# A minibinder for a Thermoprotei protein phosphatase

Our target was a protein phosphatase from Thermoprotei, or possibly one domain of it: MQSFRWVIKNRLATAPIPRSIQNIRVWKDKGVKAVVILVEDHELAILGGKNRYFKLLENEGLEFFHSPIRDFYIPTIEQCMSIMNWIDKKIIENKPVLIHCYGGLGRTGIIAACYLIYRYGFDPMSAIEKIRSIRPRSIESPTQINFVYMFYEEISRAG

Our starting point was a helical minibinder of 77 residues: SRARVEAYAERIRRAVKAPADREELLQQMVQSMRFFLRHPGGDPELRRTILDYLRISQLLFGEDNPRLQEIQRALDA

Computed backbone of the complex, before any changes:
Amino acid sequence: MQSFRWVIKNRLATAPIPRSIQNIRVWKDKGVKAVVILVEDHELAILGGKNRYFKLLENEGLEFFHSPIRDFYIPTIEQCMSIMNWIDKKIIENKPVLIHCYGGLGRTGIIAACYLIYRYGFDPMSAIEKIRSIRPRSIESPTQINFVYMFYEEISRAG
Amino acid sequence: SRARVEAYAERIRRAVKAPADREELLQQMVQSMRFFLRHPGGDPELRRTILDYLRISQLLFGEDNPRLQEIQRALDA
Repeated sequence: MQSFRWVIKNRLATAPIPRSIQNIRVWKDKGVKAVVILVEDHELAILGGKNRYFKLLENEGLEFFHSPIRDFYIPTIEQCMSIMNWIDKKIIENKPVLIHCYGGLGRTGIIAACYLIYRYGFDPMSAIEKIRSIRPRSIESPTQINFVYMFYEEISRAG
Repeated sequence: SRARVEAYAERIRRAVKAPADREELLQQMVQSMRFFLRHPGGDPELRRTILDYLRISQLLFGEDNPRLQEIQRALDA
């Protein structure tokens, strides 16, 4: 399972679901102060359940935003925008953000690519290529690629 | 690639079995493709992505699904 990676140094990182408190402490040592959690409640069983995981994060002084995306599904545009706004707020507060799902590749890859589009002006393929260069096999499925393009089209039309 | 499309569809078929879950997935996929048909952007990669997404949907729900036939006809036009 792949480990912690910066997407934007000292601002935005990705990782798989932590296997223990030691993984979370590595995030802290890297400077992470906020966590976006993309897994559903049942996927948190390996951490002793949702409430135990949230308590672990609180005890380590980490803020978090739980916005579950079902495995094999894509988020809604509205859900993705809420995640973008939360990440942007934390980064403005000088709180580096880590995004994780279960494997760190699919759902995490989508959201990371969308943030590059949202804040850094990437086009969809450039965003996807950036994420894949950092973590190979990210955003491999046509379903996931499709969402990144859909998000880009939506915010370009609204702008 | 075509091999990725078929492998991804098979993973979904094994993981998403309940009729309500399958219907929710179909709705999500159809709505996404309809959005792109109204806002194509002109990107060749986007068109290929939509075609792959349609093919995944057809493998999961049948080429004769009325909503998927509608999308296929729109792409052929």

Let's begin with the site. On the target, one loop presented the charged R70, the aromatic F72 and Y73, and I74. A second stretch ran from loop residues E140 and S141 into a helix bearing P142, T143, I145, N146, Y149, M150, Y152 and E153. Helical residues M125 and E129 completed the surface.

Every structure and binding effect here was predicted by computer, and none was measured at the bench. Each variant was compared with the parent sequence, meaning the best design up to that point.

## The binder's second and third helices

The first mutation, E45R, reversed a charge in binder helix 3. The starting design could not be placed reliably on the target, so the glutamate had no known partners. In silico, E45R left affinity about where it was. The placement stayed uncertain, leaving no contacts to interpret.

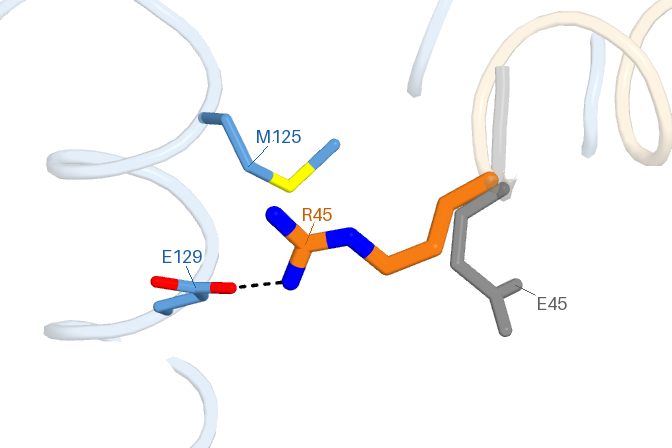
Binder mutation E45R near target M125 and E129, with the old binder laid onto the new pose, the old side chain gray, the new one orange and target residues blue. The close-ups each come from a single predicted structure, whose polar contacts are dashed; the discussion ignores those that don't recur across predictions.

Farther along that helix, I56Y exchanged an isoleucine, also without assignable contacts, for a larger aromatic residue. This variant behaved in the model as a compromised binder. It found no dependable pose either, so crowding by the ring was only a guess.

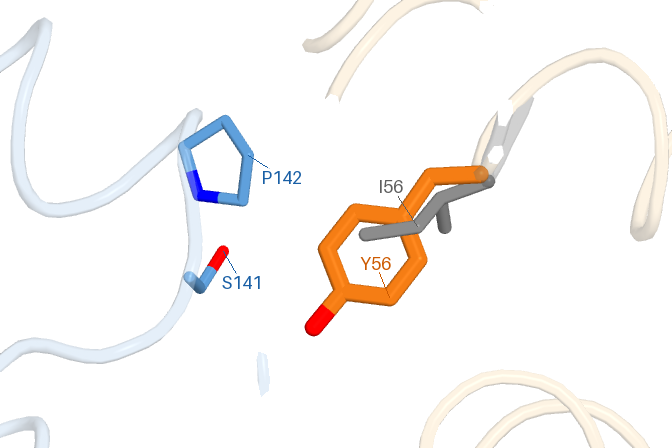
Binder mutation I56Y near target S141 and P142, with the old binder laid onto the new pose.

In binder helix 2, F35L replaced a phenylalanine, its partners likewise unknown, with a smaller, branched hydrophobe. Against the target, the F35L form was predicted to perform worse than the parent sequence. The ring may have offered something leucine could not, but no trustworthy structure showed what.

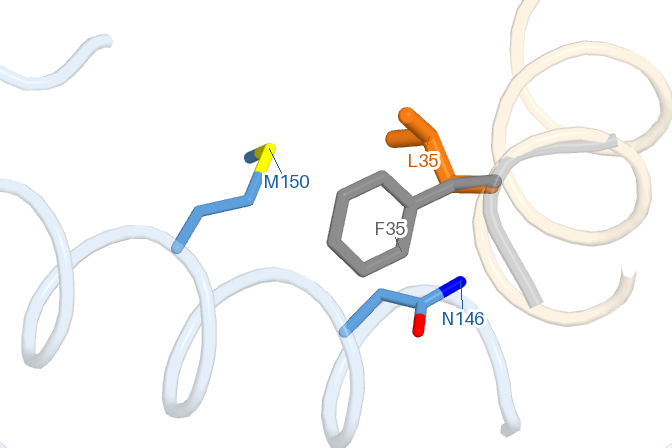
Binder mutation F35L near target N146 and M150, with the old binder laid onto the new pose.

## The binder's connecting loop and the start of helix 3

P40Y put tyrosine into the loop between binder helices 2 and 3, where the proline had no defined contacts. The predicted change in binding was an increase. Now the complex had a credible arrangement, with the tyrosine lying against target Y149 and E153 and hydrogen bonding to E153. A broad ring with a polar tip probably suited this partly aromatic, partly acidic patch, although freeing the backbone from proline may also have helped. P40Y was carried forward.

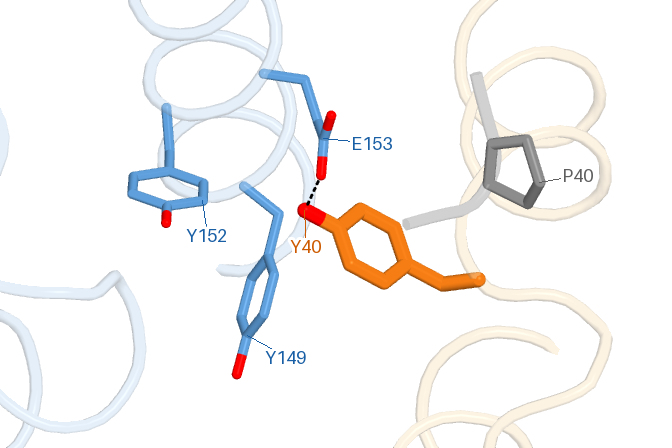
Binder mutation P40Y with target Y149, Y152 and E153.

E45R then came up again on this new parent sequence, in which the glutamate made no lasting contact with the target. In silico, affinity was essentially unaltered. Arginine found no steady partner either, which may explain the indifference, and it was not kept. Elsewhere, binder Y53 lost its hydrogen bond to target T143 at no evident cost.

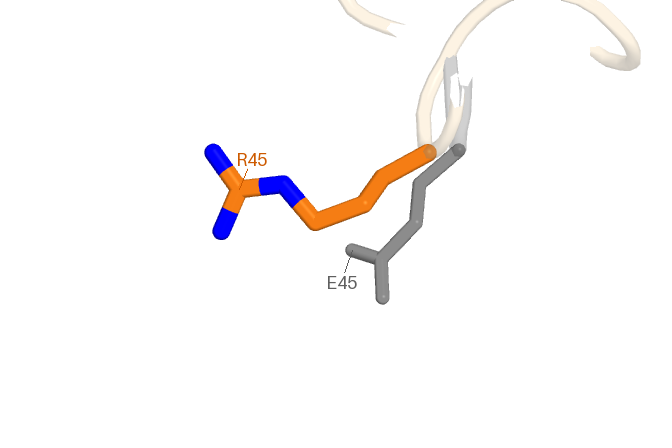
Binder mutation E45R, with no target residue near enough to be drawn.

## Around target F72

In binder helix 1, I12Q replaced an isoleucine that rested against target F72. The variant behaved computationally as a severely compromised binder, and its pose became uncertain. A polar amide was probably a poor substitute for hydrocarbon against that phenyl ring.

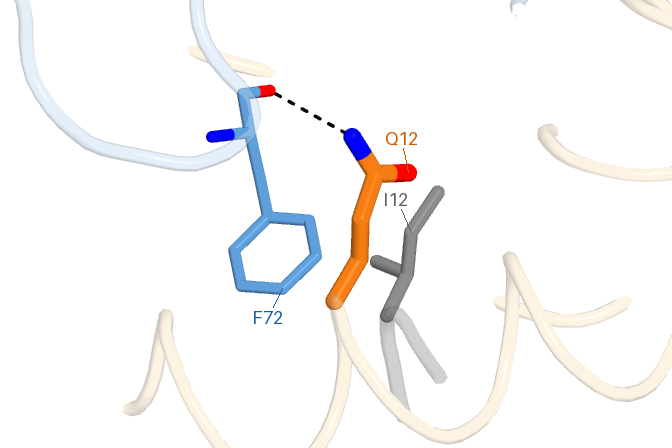
Binder mutation I12Q with target F72.

One turn away, Y8F removed the hydroxyl from a binder tyrosine that touched target F72 and S141 and hydrogen bonded to S141. The Y8F form was predicted to perform worse than the parent sequence. No reliable pose remained even though the ring was preserved, suggesting that the hydroxyl mattered in this background.

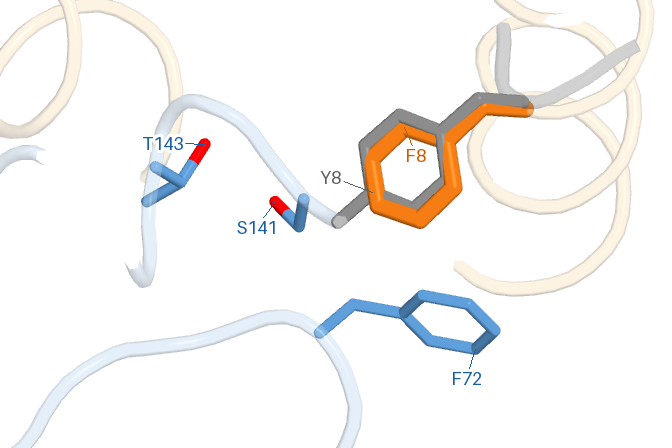
Binder mutation Y8F with target F72, S141 and T143.

## The target helix and the R70 loop

F35I revisited binder F35, which now lay against target M150 and E153. The computed effect on binding was a decrease, and the binder lost its clear placement. Since leucine had also fallen short, hydrophobicity alone seemed insufficient here. The reach and flat face of the ring probably counted.

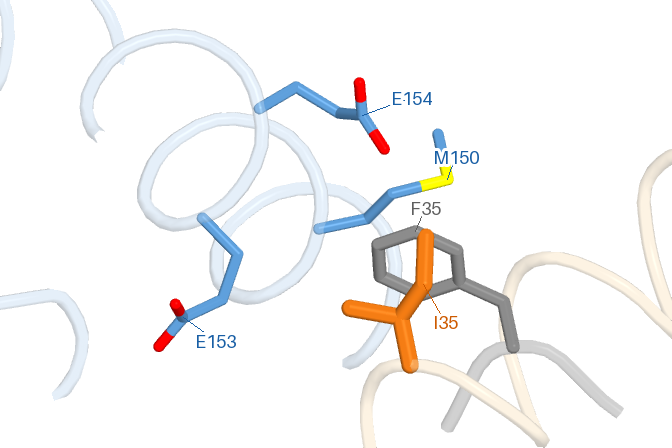
Binder mutation F35I with target M150, E153 and E154.

In binder helix 3, T49E changed a threonine nestled against target P142 and I145. In silico, the mutation lowered affinity. The glutamate's contacts could not be established, but a longer, charged side chain would plausibly pay a price for shedding water beside those nonpolar residues.

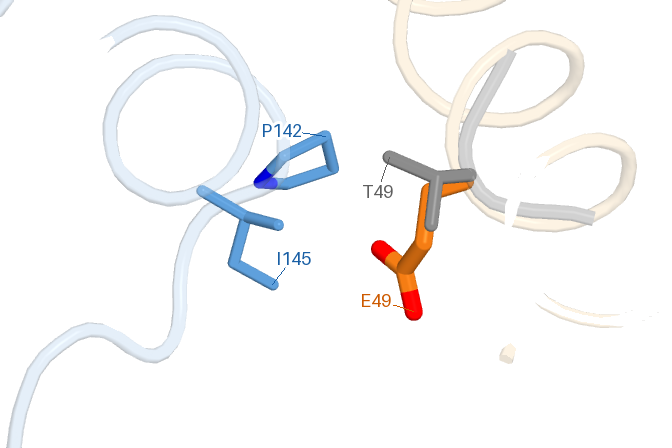
Binder mutation T49E with target P142 and I145.

D21Q neutralized an aspartate in binder helix 2 that formed a salt bridge with target R70 and a backbone hydrogen bond with target Y73. The variant was modelled as a weaker binder, with no settled position on the target. Losing the charge pair was the likeliest cause, though glutamine's extra length could have contributed.

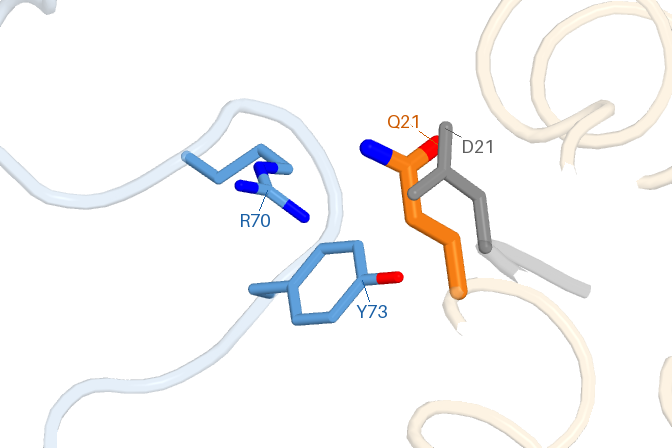
Binder mutation D21Q with target R70 and Y73.

Back in the binder's loop, Y40A cut the tyrosine that contacted target Y149 and E153 down to alanine. Against the target, this form was predicted to perform far worse than the parent sequence. The pose was again unresolved, as it had been with proline. That argued that the earlier gain came from the tyrosine side chain, since simply being rid of proline was not enough.

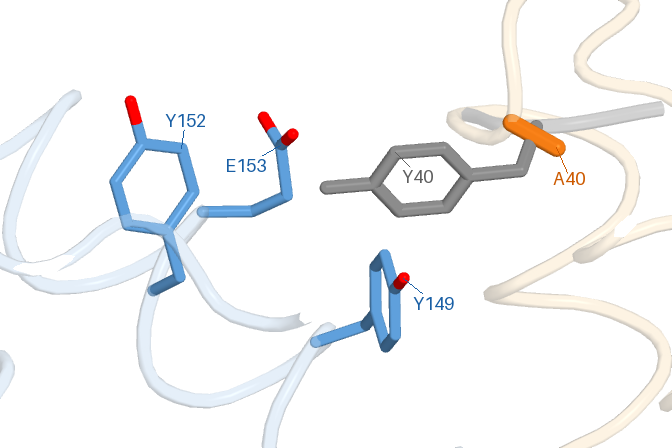
Binder mutation Y40A with target Y149, Y152 and E153.

## Around target N146 and P142

S32N enlarged a serine in binder helix 2 that only grazed target I74, N146 and M150. The predicted change in binding was a decrease, and no convincing complex emerged. Light contact need not mean spare room, and the amide may have been too bulky for this spot.

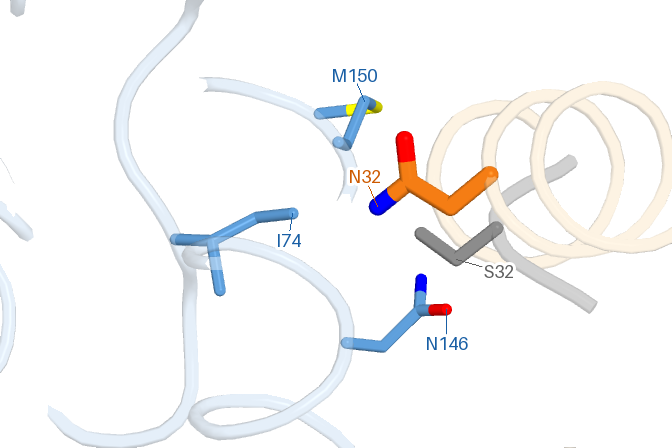
Binder mutation S32N with target I74, N146 and M150.

I50N introduced the same amide into binder helix 3, replacing an isoleucine with no consistent target contact. In silico, it raised affinity substantially. The new asparagine hydrogen bonded to target N146, as binder S32 now did too. Binder D21 gained packing against target R70, and binder F35 against target Y149. Meanwhile, binder Y8 lost its hydrogen bond to target S141, and binder Y53 its packing against target N146. Giving that target asparagine polar partners probably helped reseat the whole interface. I50N joined P40Y in the parent sequence.

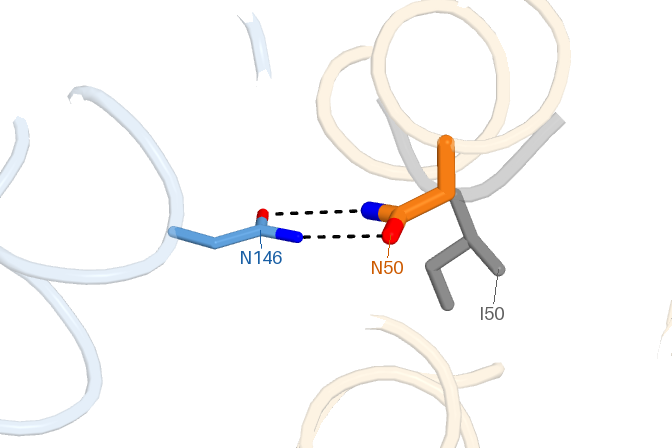
Binder mutation I50N with target N146.

Y8I took us back to binder Y8, which still leaned on target F72 and S141. The variant behaved in the calculations as a poorer binder. Isoleucine gave up those contacts and merely brushed target P142. Even without its hydrogen bond, tyrosine apparently provided useful packing that a shorter, branched residue could not.

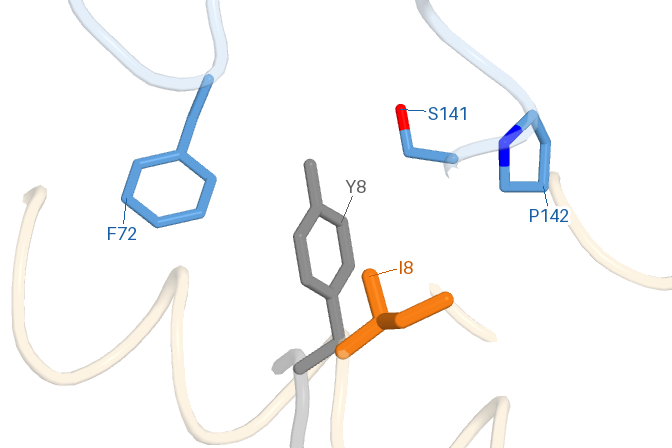
Binder mutation Y8I with target F72, S141 and P142.

S32D put a carboxylate in place of the binder serine that now hydrogen bonded to target N146. The S32D form was predicted to perform far worse than the parent sequence, and it could not be positioned with confidence. Both replacements for this serine were larger, consistent with tight space, and aspartate may have added the cost of burying a charge. Their parent sequences differed, however, so that comparison was loose.

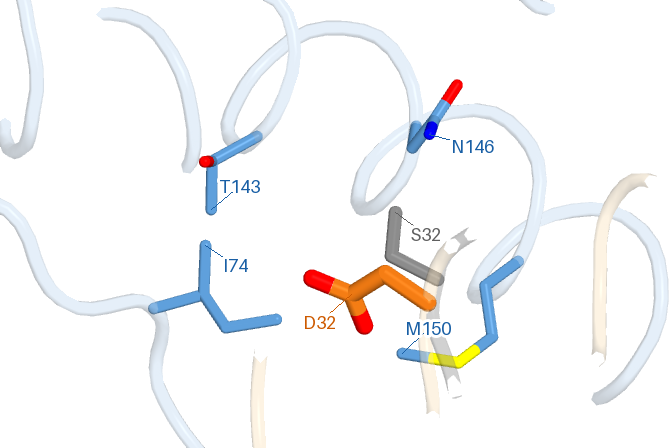
Binder mutation S32D with target I74, T143, N146 and M150.

F35N substituted a small polar residue for the binder ring that by now spanned target Y149, M150 and E153. The computed change in binding was a large decrease, with no dependable pose left. Asparagine offered neither aromatic shape nor much nonpolar surface, and the result fitted the preference for a ring suggested by leucine and isoleucine.

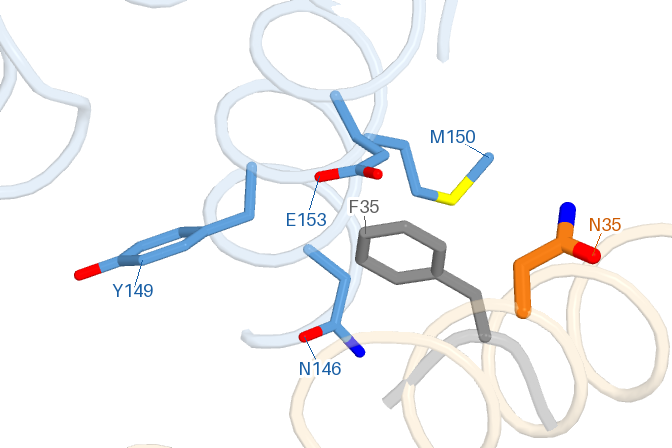
Binder mutation F35N with target N146, Y149, M150 and E153.

In binder helix 3, Y53G removed a side chain that sat against target P142 and T143 and hydrogen bonded to T143. In silico, the mutation raised affinity greatly. Glycine only skimmed target P142, but binder S32 gained packing against target T143 and a backbone hydrogen bond with target N146. Glycine usually destabilizes a helix, so something presumably outweighed that cost. Perhaps the bulky tyrosine had kept helix 2 from settling closer to the target. Y53G was kept.

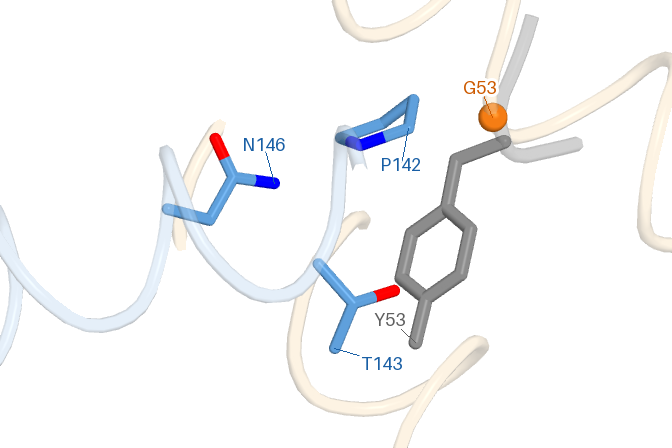
Binder mutation Y53G with target P142, T143 and N146.

## The whole interface

The best design overall was P40Y/I50N/Y53G: SRARVEAYAERIRRAVKAPADREELLQQMVQSMRFFLRHYGGDPELRRTNLDGLRISQLLFGEDNPRLQEIQRALDA

It had a confidently modelled interface and was predicted to bind far better than the starting design.

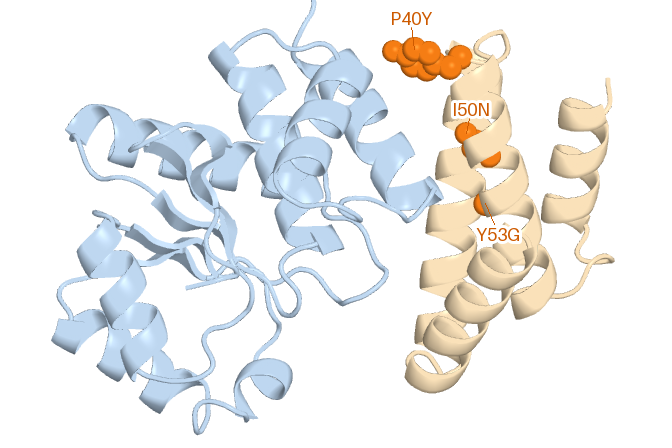
The whole final complex, with the target pale blue, the binder pale orange and the side chains that differ from the start as orange spheres.

So what did this target want from a binder? At target F72, the predictions favored tyrosine at binder position 8 and a hydrophobe such as isoleucine at 12. Opposite target R70, they favored the negative charge of binder D21. In the final model, binder R11, A15, V16, E24, L25 and Q28 also engaged this target loop, although none was varied.

Along the target helix, the predictions favored aromatic residues, with phenylalanine at binder position 35 and tyrosine at 40 covering the patch around target Y149 and E153. Target N146 was best served by neutral hydrogen bonding partners, a small serine at binder position 32 and asparagine at 50. Around target P142, the preferred binder residues were threonine at 49, isoleucine at 56 and glycine at 53, the only replacement tried there. Reversing the charge at binder position 45 made little predicted difference in the backgrounds tested, even though E45 ended up near the like charge of target E129.

Finally, the predictions argued against polar substitutes at binder positions 12 and 35, against removing the rings at 8, 35 and 40, and against neutralizing 21. They also disfavored acidic side chains at 32 and 49 and bulk at 32, 53 and 56, even where, as at 53, the larger residue made contacts of its own.